# Reviewing a helical minibinder against CheW

The binder covered a patch of β-strands and an adjoining short helix on the chemotaxis protein CheW from Halobacteriaceae, where valines and isoleucines lay among charged side chains.

Target sequence: MAVTTDEQTAVEDREGVVFRLGDSEYCIDIGHVDEIVERGELTPLPNSAPHFEGVMDLRGETTTIFNPRSYFDVERDGDGGDRILILDQADANVGWVVDGVDRVITFASEHVETQVENGAVEGVLRRDDGFIILVDPTVVEDTTGAN

Starting binder, 71 residues: SEEEIKRLVRYVIKLISSLIEEGEPRKSPKDVEKRVRRRLRKHLIDGEEQDEVMRLVRRYLIELWIAQQRQ

Predicted complex (target, then binder):
Amino acid sequence: MAVTTDEQTAVEDREGVVFRLGDSEYCIDIGHVDEIVERGELTPLPNSAPHFEGVMDLRGETTTIFNPRSYFDVERDGDGGDRILILDQADANVGWVVDGVDRVITFASEHVETQVENGAVEGVLRRDDGFIILVDPTVVEDTTGAN
Amino acid sequence: SEEEIKRLVRYVIKLISSLIEEGEPRKSPKDVEKRVRRRLRKHLIDGEEQDEVMRLVRRYLIELWIAQQRQ
Repeated sequence: MAVTTDEQTAVEDREGVVFRLGDSEYCIDIGHVDEIVERGELTPLPNSAPHFEGVMDLRGETTTIFNPRSYFDVERDGDGGDRILILDQADANVGWVVDGVDRVITFASEHVETQVENGAVEGVLRRDDGFIILVDPTVVEDTTGAN
Repeated sequence: SEEEIKRLVRYVIKLISSLIEEGEPRKSPKDVEKRVRRRLRKHLIDGEEQDEVMRLVRRYLIELWIAQQRQ
């Protein structure tokens, strides 16, 4: 019988979905991502909220698509990207159009550098080849007034 | 344990594949999760273990979607 008493407090590992906006990598906690789909036909609406890109039909449900690039001061590249991150939101069908979704990463909460300034940026993860911007999508939704 | 969770994840992935063959792509991820959790309850898997299994399954599905988009 081997009982390890060296059960140190497990560092809470988090998992993030890494996506691109322009030349920069961002991620959101995987718990915020419901699914990833290819961009479909987006229908714009008049008098839409800031960052609103349009609405898309997803399996018979209307999904509101936001373009987060202007929130992070990233220039739009072409049609605004080919991938949609569908967000896990209890009261809304919401997605973000992004330039690409590349991988899932695992990181320790304590490795997030938390000098935050624009509200939705939770912090950054330093990697050998650069850094990844960790974003809290619920903060972006609150700022846009999307309910 | 970790090995038991991994076995449950493989079981759930097979179950989801079967649901897809039944035309499940017409259902939302939440409807799929509801059916999976119901099946896990029939095998006496408690809610905490269900949560852990579904977390790992979510990672697997997202990685699969990423790989499929690269063709």

The structures were computed, and the effect of every change was judged from a predicted interface, with nothing measured.

At the start, the binder's third helix laid Ile62, Trp65 and Ile66 across the target's Val33, Ile36 and their neighbors. Binder Arg58, Arg59 and Arg70 formed salt bridges with target Asp88, Glu15 and Asp102, respectively, while the start of the second helix met target Asp34 and Glu35. Each round altered the incumbent, the best design up to that point.

## Round 1: Glu2 to Arg

With Arg replacing Glu2, predicted binding was essentially unchanged. Neither side chain made steady contact with the target from this first-helix position. Binder Lys30 lost its salt bridge to target Asp88 at no evident cost, and the starting design remained the incumbent.

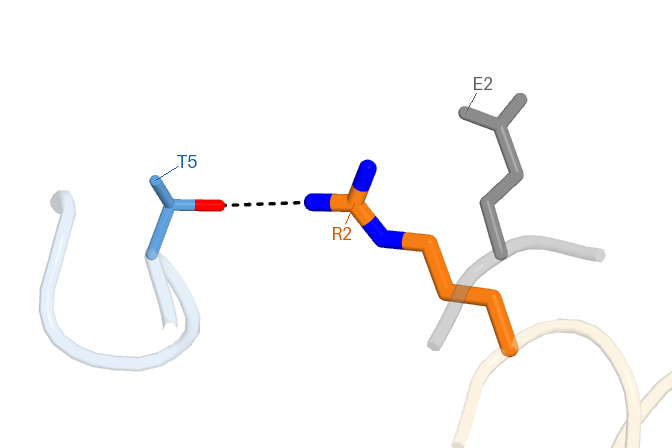
Glu2 to Arg near target Thr5, with the old side chain gray, the new one orange and the target blue. Throughout, dashed lines are the polar contacts of just the one model drawn; the text follows the consensus of the predictions, so the two can differ.

## Round 2: Gln69 to Leu and Arg70 to Asn

Changing Gln69 to Leu and Arg70 to Asn improved the modelled interface, and both were carried forward. At the end of the third helix, Gln69 had hydrogen-bonded and packed with target Arg83. Leu kept the backbone hydrogen bond and extended the packing to target Ile36, Val37 and Glu38. Asn70 traded the salt bridge with target Asp102 for hydrogen bonds to Arg83 and the Val101 backbone. Broader nonpolar coverage plausibly helped, although the two contributions could not be separated.

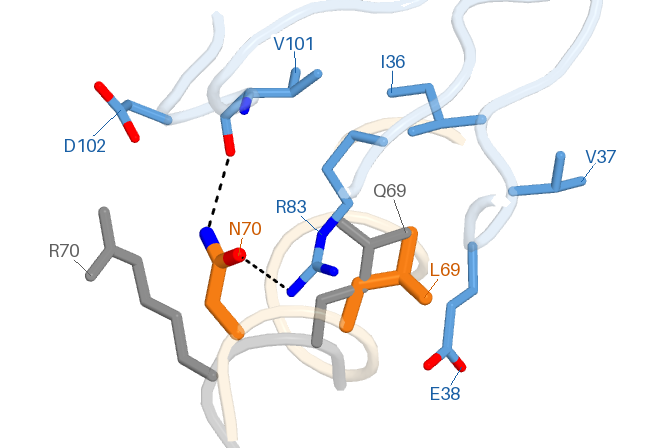
Gln69 to Leu and Arg70 to Asn, with target Ile36, Val37, Glu38, Arg83, Val101 and Asp102.

## Round 3: Glu63 to Pro and Leu69 to Phe

Glu63 to Pro with Leu69 to Phe was predicted to impair binding severely, and the pair was dropped. Glu63 had rested against target Val104, and Leu69 against Ile36 through Glu38, but the variant could not be placed reliably on the target. Proline lacks the amide hydrogen a helix needs, so distortion of the third helix was a likely cause, though Phe was not tested alone.

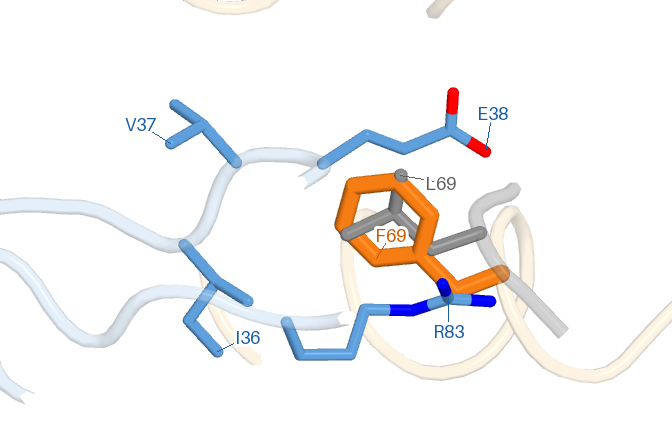
Leu69 to Phe beside target Ile36, Val37, Glu38 and Arg83.

## Round 4: Pro29 to Ala and Leu64 to Lys

Predicted binding improved with Pro29 to Ala and Leu64 to Lys, giving a new incumbent. Pro29 had leaned on target Asp34 and Glu35. Ala, which has a free backbone NH, hydrogen-bonded to Asp34, including a backbone-to-backbone bond. Binder Ser28 and the Lys30 backbone also bonded to Asp34, and binder Ile62 reached target Val104. Position 64 had no steady contact before or after, so the new network was the more visible explanation, though an unproven one.

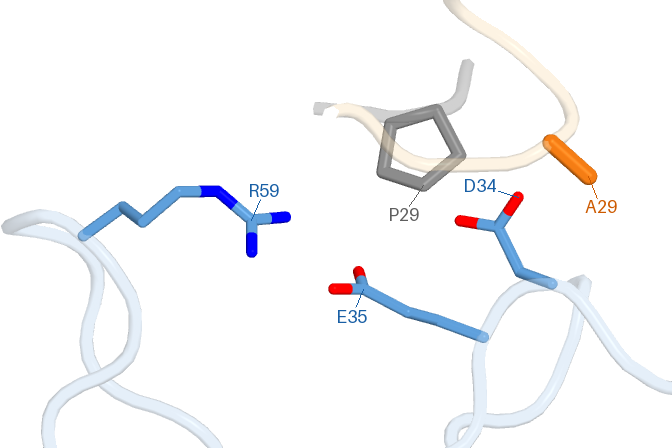
Pro29 to Ala with target Asp34, Glu35 and Arg59.

## Round 5: Val9 to Arg

Val9 to Arg was predicted to improve binding and joined the incumbent. The contacts did not explain why: neither residue engaged the target steadily from the first helix, and the only addition brought binder Arg26 near the like-charged target Arg59.

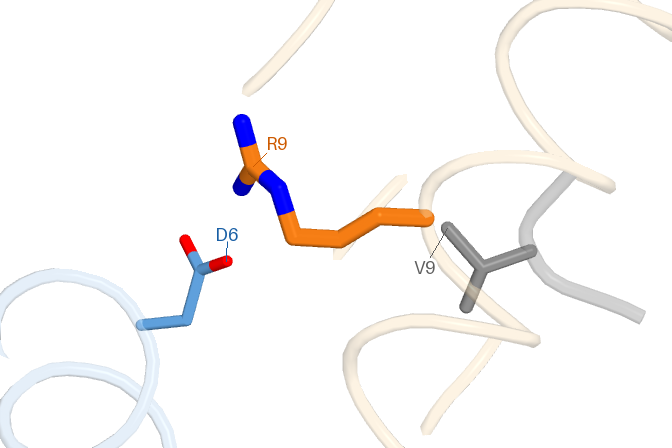
Val9 to Arg near target Asp6, with the old binder overlaid on the new pose.

## Round 6: Arg9 to Pro and Lys30 to Ala

The modelled interface deteriorated under Arg9 to Pro and Lys30 to Ala, so neither was kept. Binder Lys30 had packed against target Asp34 and Asp88, formed a salt bridge with Asp88 and hydrogen-bonded to the Gln89 backbone. Ala retained only the backbone bond to Asp34. Pro9 may also have strained the first helix, and binder Glu4 now approached the similarly negative target Glu15.

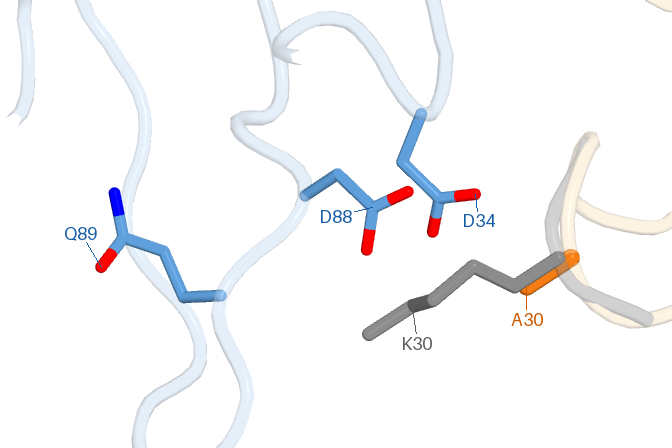
Lys30 to Ala with target Asp34, Asp88 and Gln89.

## Round 7: Glu2 to Arg and Pro25 to Arg

Combining Glu2 to Arg with Pro25 to Arg reduced predicted binding, and the incumbent stood. Position 2 again lacked steady contacts. In the loop before the second helix, Pro25 had stayed clear of the target, whereas Arg25 grazed target Arg59 and binder Arg26 moved away from it. Since Arg2 had been neutral earlier, suspicion fell on the loop.

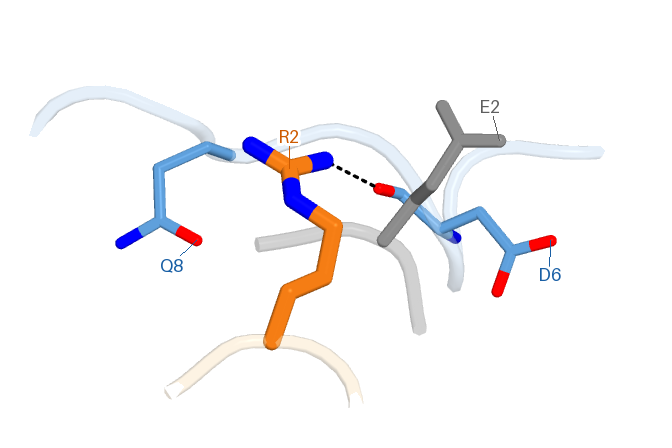
Glu2 to Arg near target Asp6 and Gln8, with the old binder overlaid on the new pose.

## Round 8: Lys6 to Arg and Pro25 to Arg

Lys6 to Arg together with Pro25 to Arg was predicted to impair binding and was set aside. Position 6, in the first helix, kept its charge and still had no lasting target contact. Arg25 again brushed target Arg59, making it the common suspect.

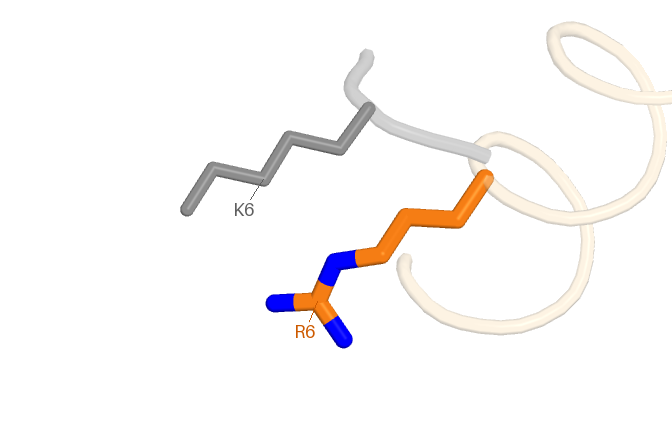
Lys6 to Arg, with the old binder overlaid on the new pose and no target residue close enough to draw.

## Round 9: Leu69 to Lys and Asn70 to Leu

After Leu69 to Lys and Asn70 to Leu, predicted binding fell sharply, and both were discarded. Lys69 held none of leucine's contacts, perhaps because a positive charge suited neither the nonpolar patch nor nearby target Arg83. Leu70 packed on target Glu38 and Arg83 but lost asparagine's hydrogen bonds. Moving the leucine one position along did not replace what was lost.

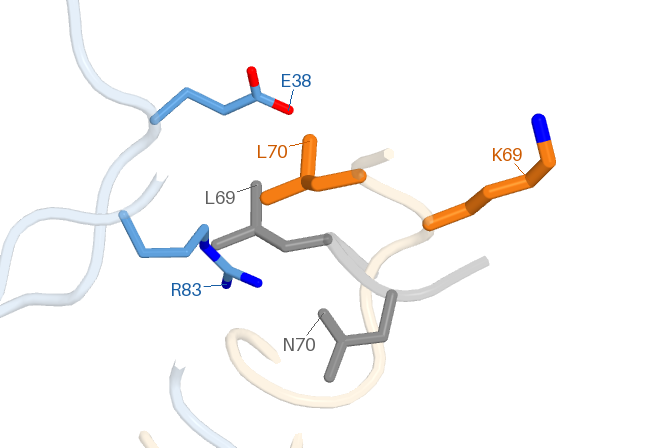
Leu69 to Lys and Asn70 to Leu near target Glu38 and Arg83, with the old binder overlaid on the new pose.

## Round 10: Trp65 to His and Gln68 to Leu

Trp65 to His and Gln68 to Leu caused a large deterioration in the modelled interface and were not adopted. His still packed on target Glu35, and position 68 stayed out of steady contact. However, binder Arg26 lost its salt bridge to Glu35, and Ser28 its hydrogen bond to Asp34. The larger tryptophan ring may have supported that loop's placement.

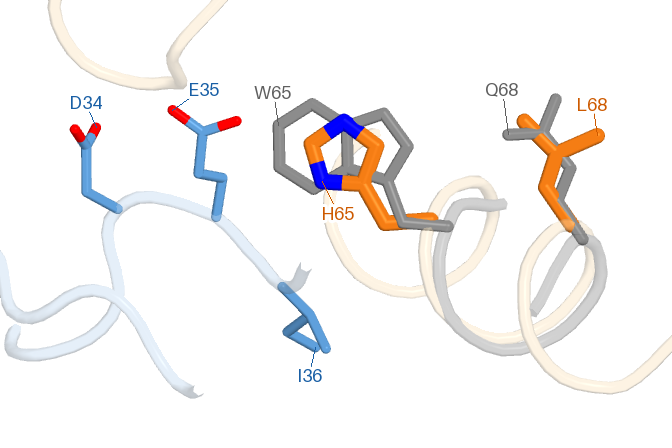
Trp65 to His and Gln68 to Leu with target Asp34, Glu35 and Ile36.

## Round 11: Arg55 to Asn and Leu69 to Tyr

Arg55 to Asn with Leu69 to Tyr left predicted binding about level, so the incumbent stayed. Both residues at position 55 only skimmed target Glu15. Tyr69 reproduced leucine's packing and its backbone bond to target Arg83. An aromatic ring apparently fitted here, which pointed further toward Pro63 as the problem in round 3.

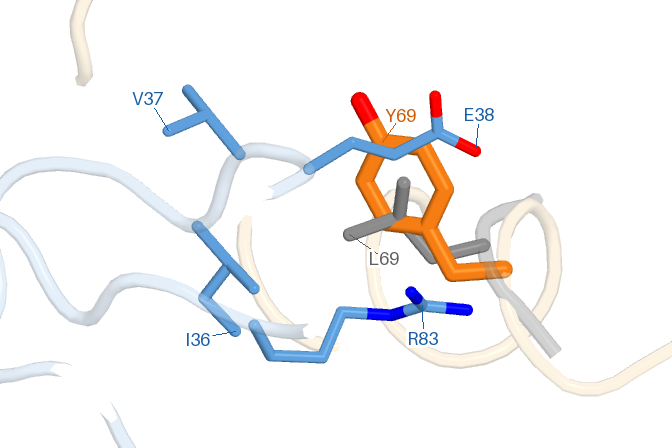
Leu69 to Tyr with target Ile36, Val37, Glu38 and Arg83.

## Round 12: Pro25 to Arg

On its own, Pro25 to Arg reduced predicted binding and was not retained. Neither residue touched the target steadily, but neighboring binder Arg26 lost its salt bridge to target Glu35. All three designs carrying Arg25 had fared worse, suggesting that proline's rigidity helped shape the loop.

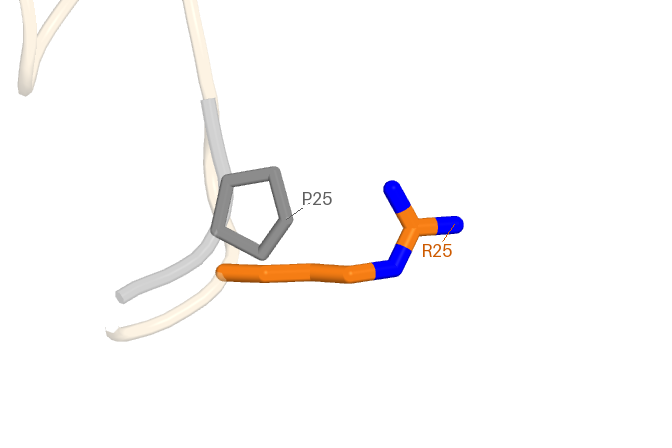
Pro25 to Arg, with no target residue close enough to draw.

## Round 13: Arg39 to Glu

The modelled interface deteriorated when Arg39 became Glu, and Arg was kept. This second-helix position had no steady target contact in either form, so the contacts offered no explanation. Added negative charge facing an acidic target was one possibility.

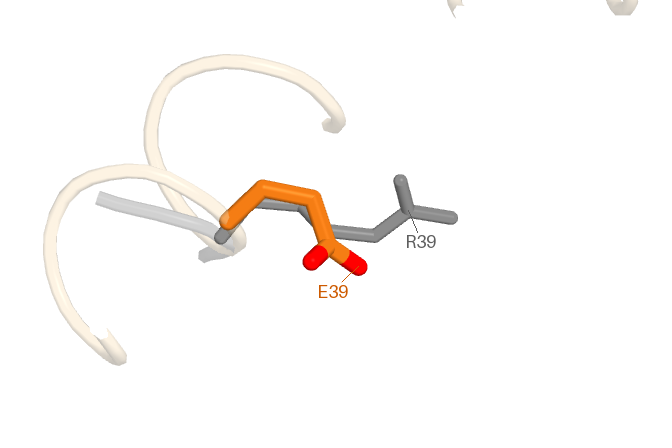
Arg39 to Glu, with no target residue within drawing range.

## Round 14: Ala29 to Asn

Ala29 to Asn was predicted to impair binding greatly, and Ala stayed. Asn packed on target Asp34 and Glu35 and hydrogen-bonded to the Asp34 backbone, but alanine's backbone-to-backbone bond disappeared. Binder Ser28 also let go of Asp34, and Trp65 of Glu35. The bigger side chain probably prevented the two backbones from meeting closely.

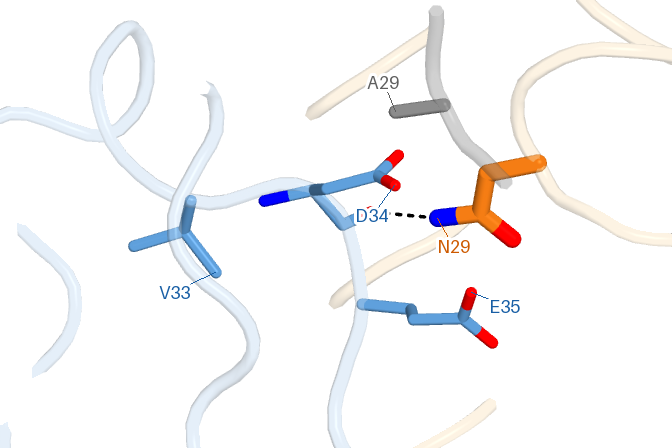
Ala29 to Asn with target Val33, Asp34 and Glu35.

## Round 15: Lys6 to Glu and Arg58 to Glu

Predicted binding dropped steeply with Lys6 to Glu and Arg58 to Glu, and the pair went no further. From the third helix, Arg58 had hydrogen-bonded to the backbones of target Gly31 and Val33 and paired with Asp88. Glu could do neither, keeping only the packing on target Ile30. The bonds from binder Arg26 to Glu35 and Ser28 to Asp34 also vanished. Position 6 made no steady contact, so Glu58 was the likelier cause.

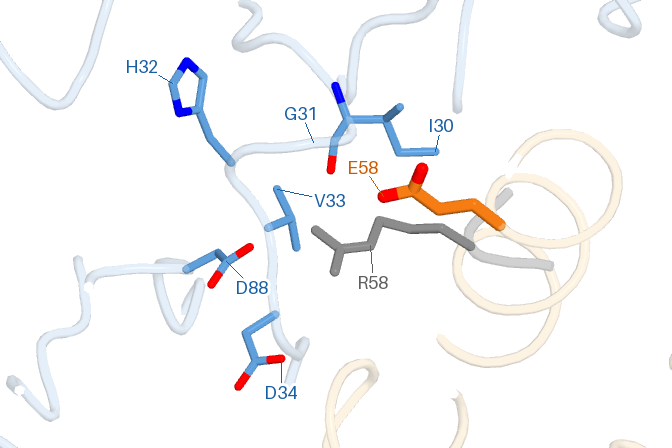
Arg58 to Glu with target Ile30, Gly31, Val33 and Asp88.

## Round 16: Ile66 to Arg

Ile66 to Arg greatly reduced predicted binding, leaving the incumbent in place. Arg still packed along target Val101, Asp102 and Arg103 and added a hydrogen bond to the Asp102 backbone. Yet contact with target Ile36 was lost, and binder Ile62 left Val104. A polar bond apparently could not replace compact hydrophobic packing here.

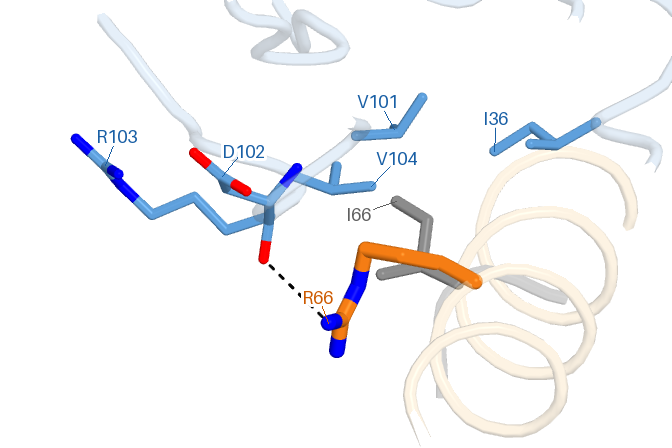
Ile66 to Arg with target Ile36 and Val101 through Val104.

## Round 17: Ser28 to His and Arg58 to Leu

The modelled interface deteriorated markedly with Ser28 to His and Arg58 to Leu, so both were dropped. His28 lay against target Asp34 and Glu35 without serine's hydrogen bond. Leu58 lost all of arginine's polar contacts and scarcely reached target Ile30, while the bridge from binder Arg26 to Glu35 broke. Both replacements of Arg58 had now fared poorly, although each came with a second change.

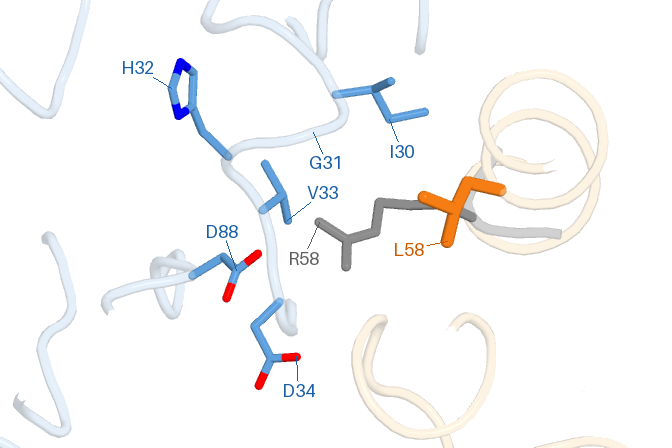
Arg58 to Leu with target Ile30, Gly31, Val33 and Asp88.

## Round 18: Arg26 to Pro

Arg26 to Pro reduced predicted binding and was not carried forward. Arg had reached from the loop to pair with target Glu35 and hydrogen-bond to the Ile36 backbone, whereas Pro made no steady contact. Binder Ser28 also lost Asp34, and new packing of Lys27 on target Arg59 evidently did not compensate.

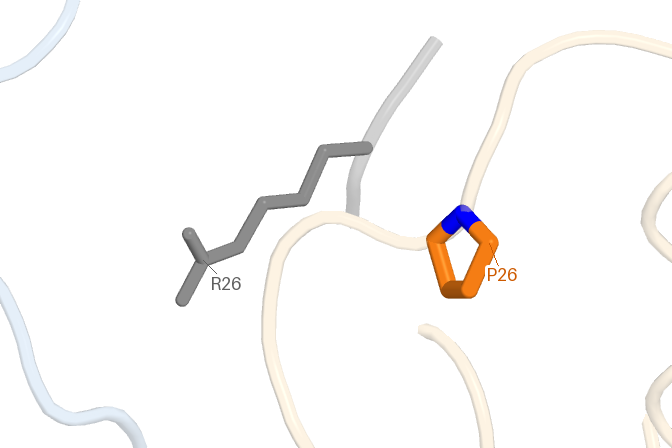
Arg26 to Pro, with the old binder overlaid on the new pose and no target residue close enough to draw.

## What this target wants from a binder

The best design was the incumbent from round 5, carrying Val9 to Arg, Pro29 to Ala, Leu64 to Lys, Gln69 to Leu and Arg70 to Asn. Its interface was confidently modelled, and its predicted binding was far better than at the start.

Final binder: SEEEIKRLRRYVIKLISSLIEEGEPRKSAKDVEKRVRRRLRKHLIDGEEQDEVMRLVRRYLIEKWIAQLNQ

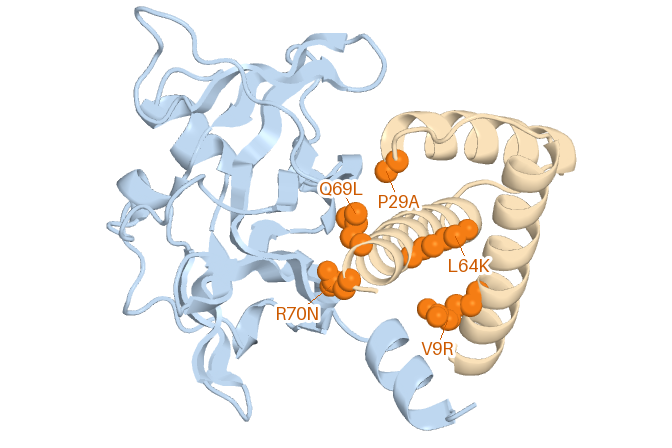
The final complex, with the target pale blue, the binder pale orange and side chains differing from the start as orange spheres.

The predictions favored a continuous third helix with nonpolar side chains over target Ile36 and its neighbors: Ile at binder positions 62 and 66, Trp at 65, and Leu or Tyr at 69. Polar anchors flanked these, with binder Arg58 reaching target Asp88 and the Gly31 and Val33 backbones, and Asn70 meeting Arg83 and Val101. Binder Arg59 paired with target Glu15, though like Ile62 it was never varied.

At target Asp34 and Glu35, the models preferred close backbone approach and polar partners: binder Arg26, Ser28, a small Ala29 and Lys30, with Pro25 preceding them. Arg9 was also favored, for reasons the contacts did not reveal.

The predictions argued against proline within the helices, positive charge at binder positions 66 or 69, extra bulk at 28 or 29, and loss of Arg58 or Arg39. Several of these cautions rested on paired changes, while those against Asn29, Glu39 and Arg66 came from single ones.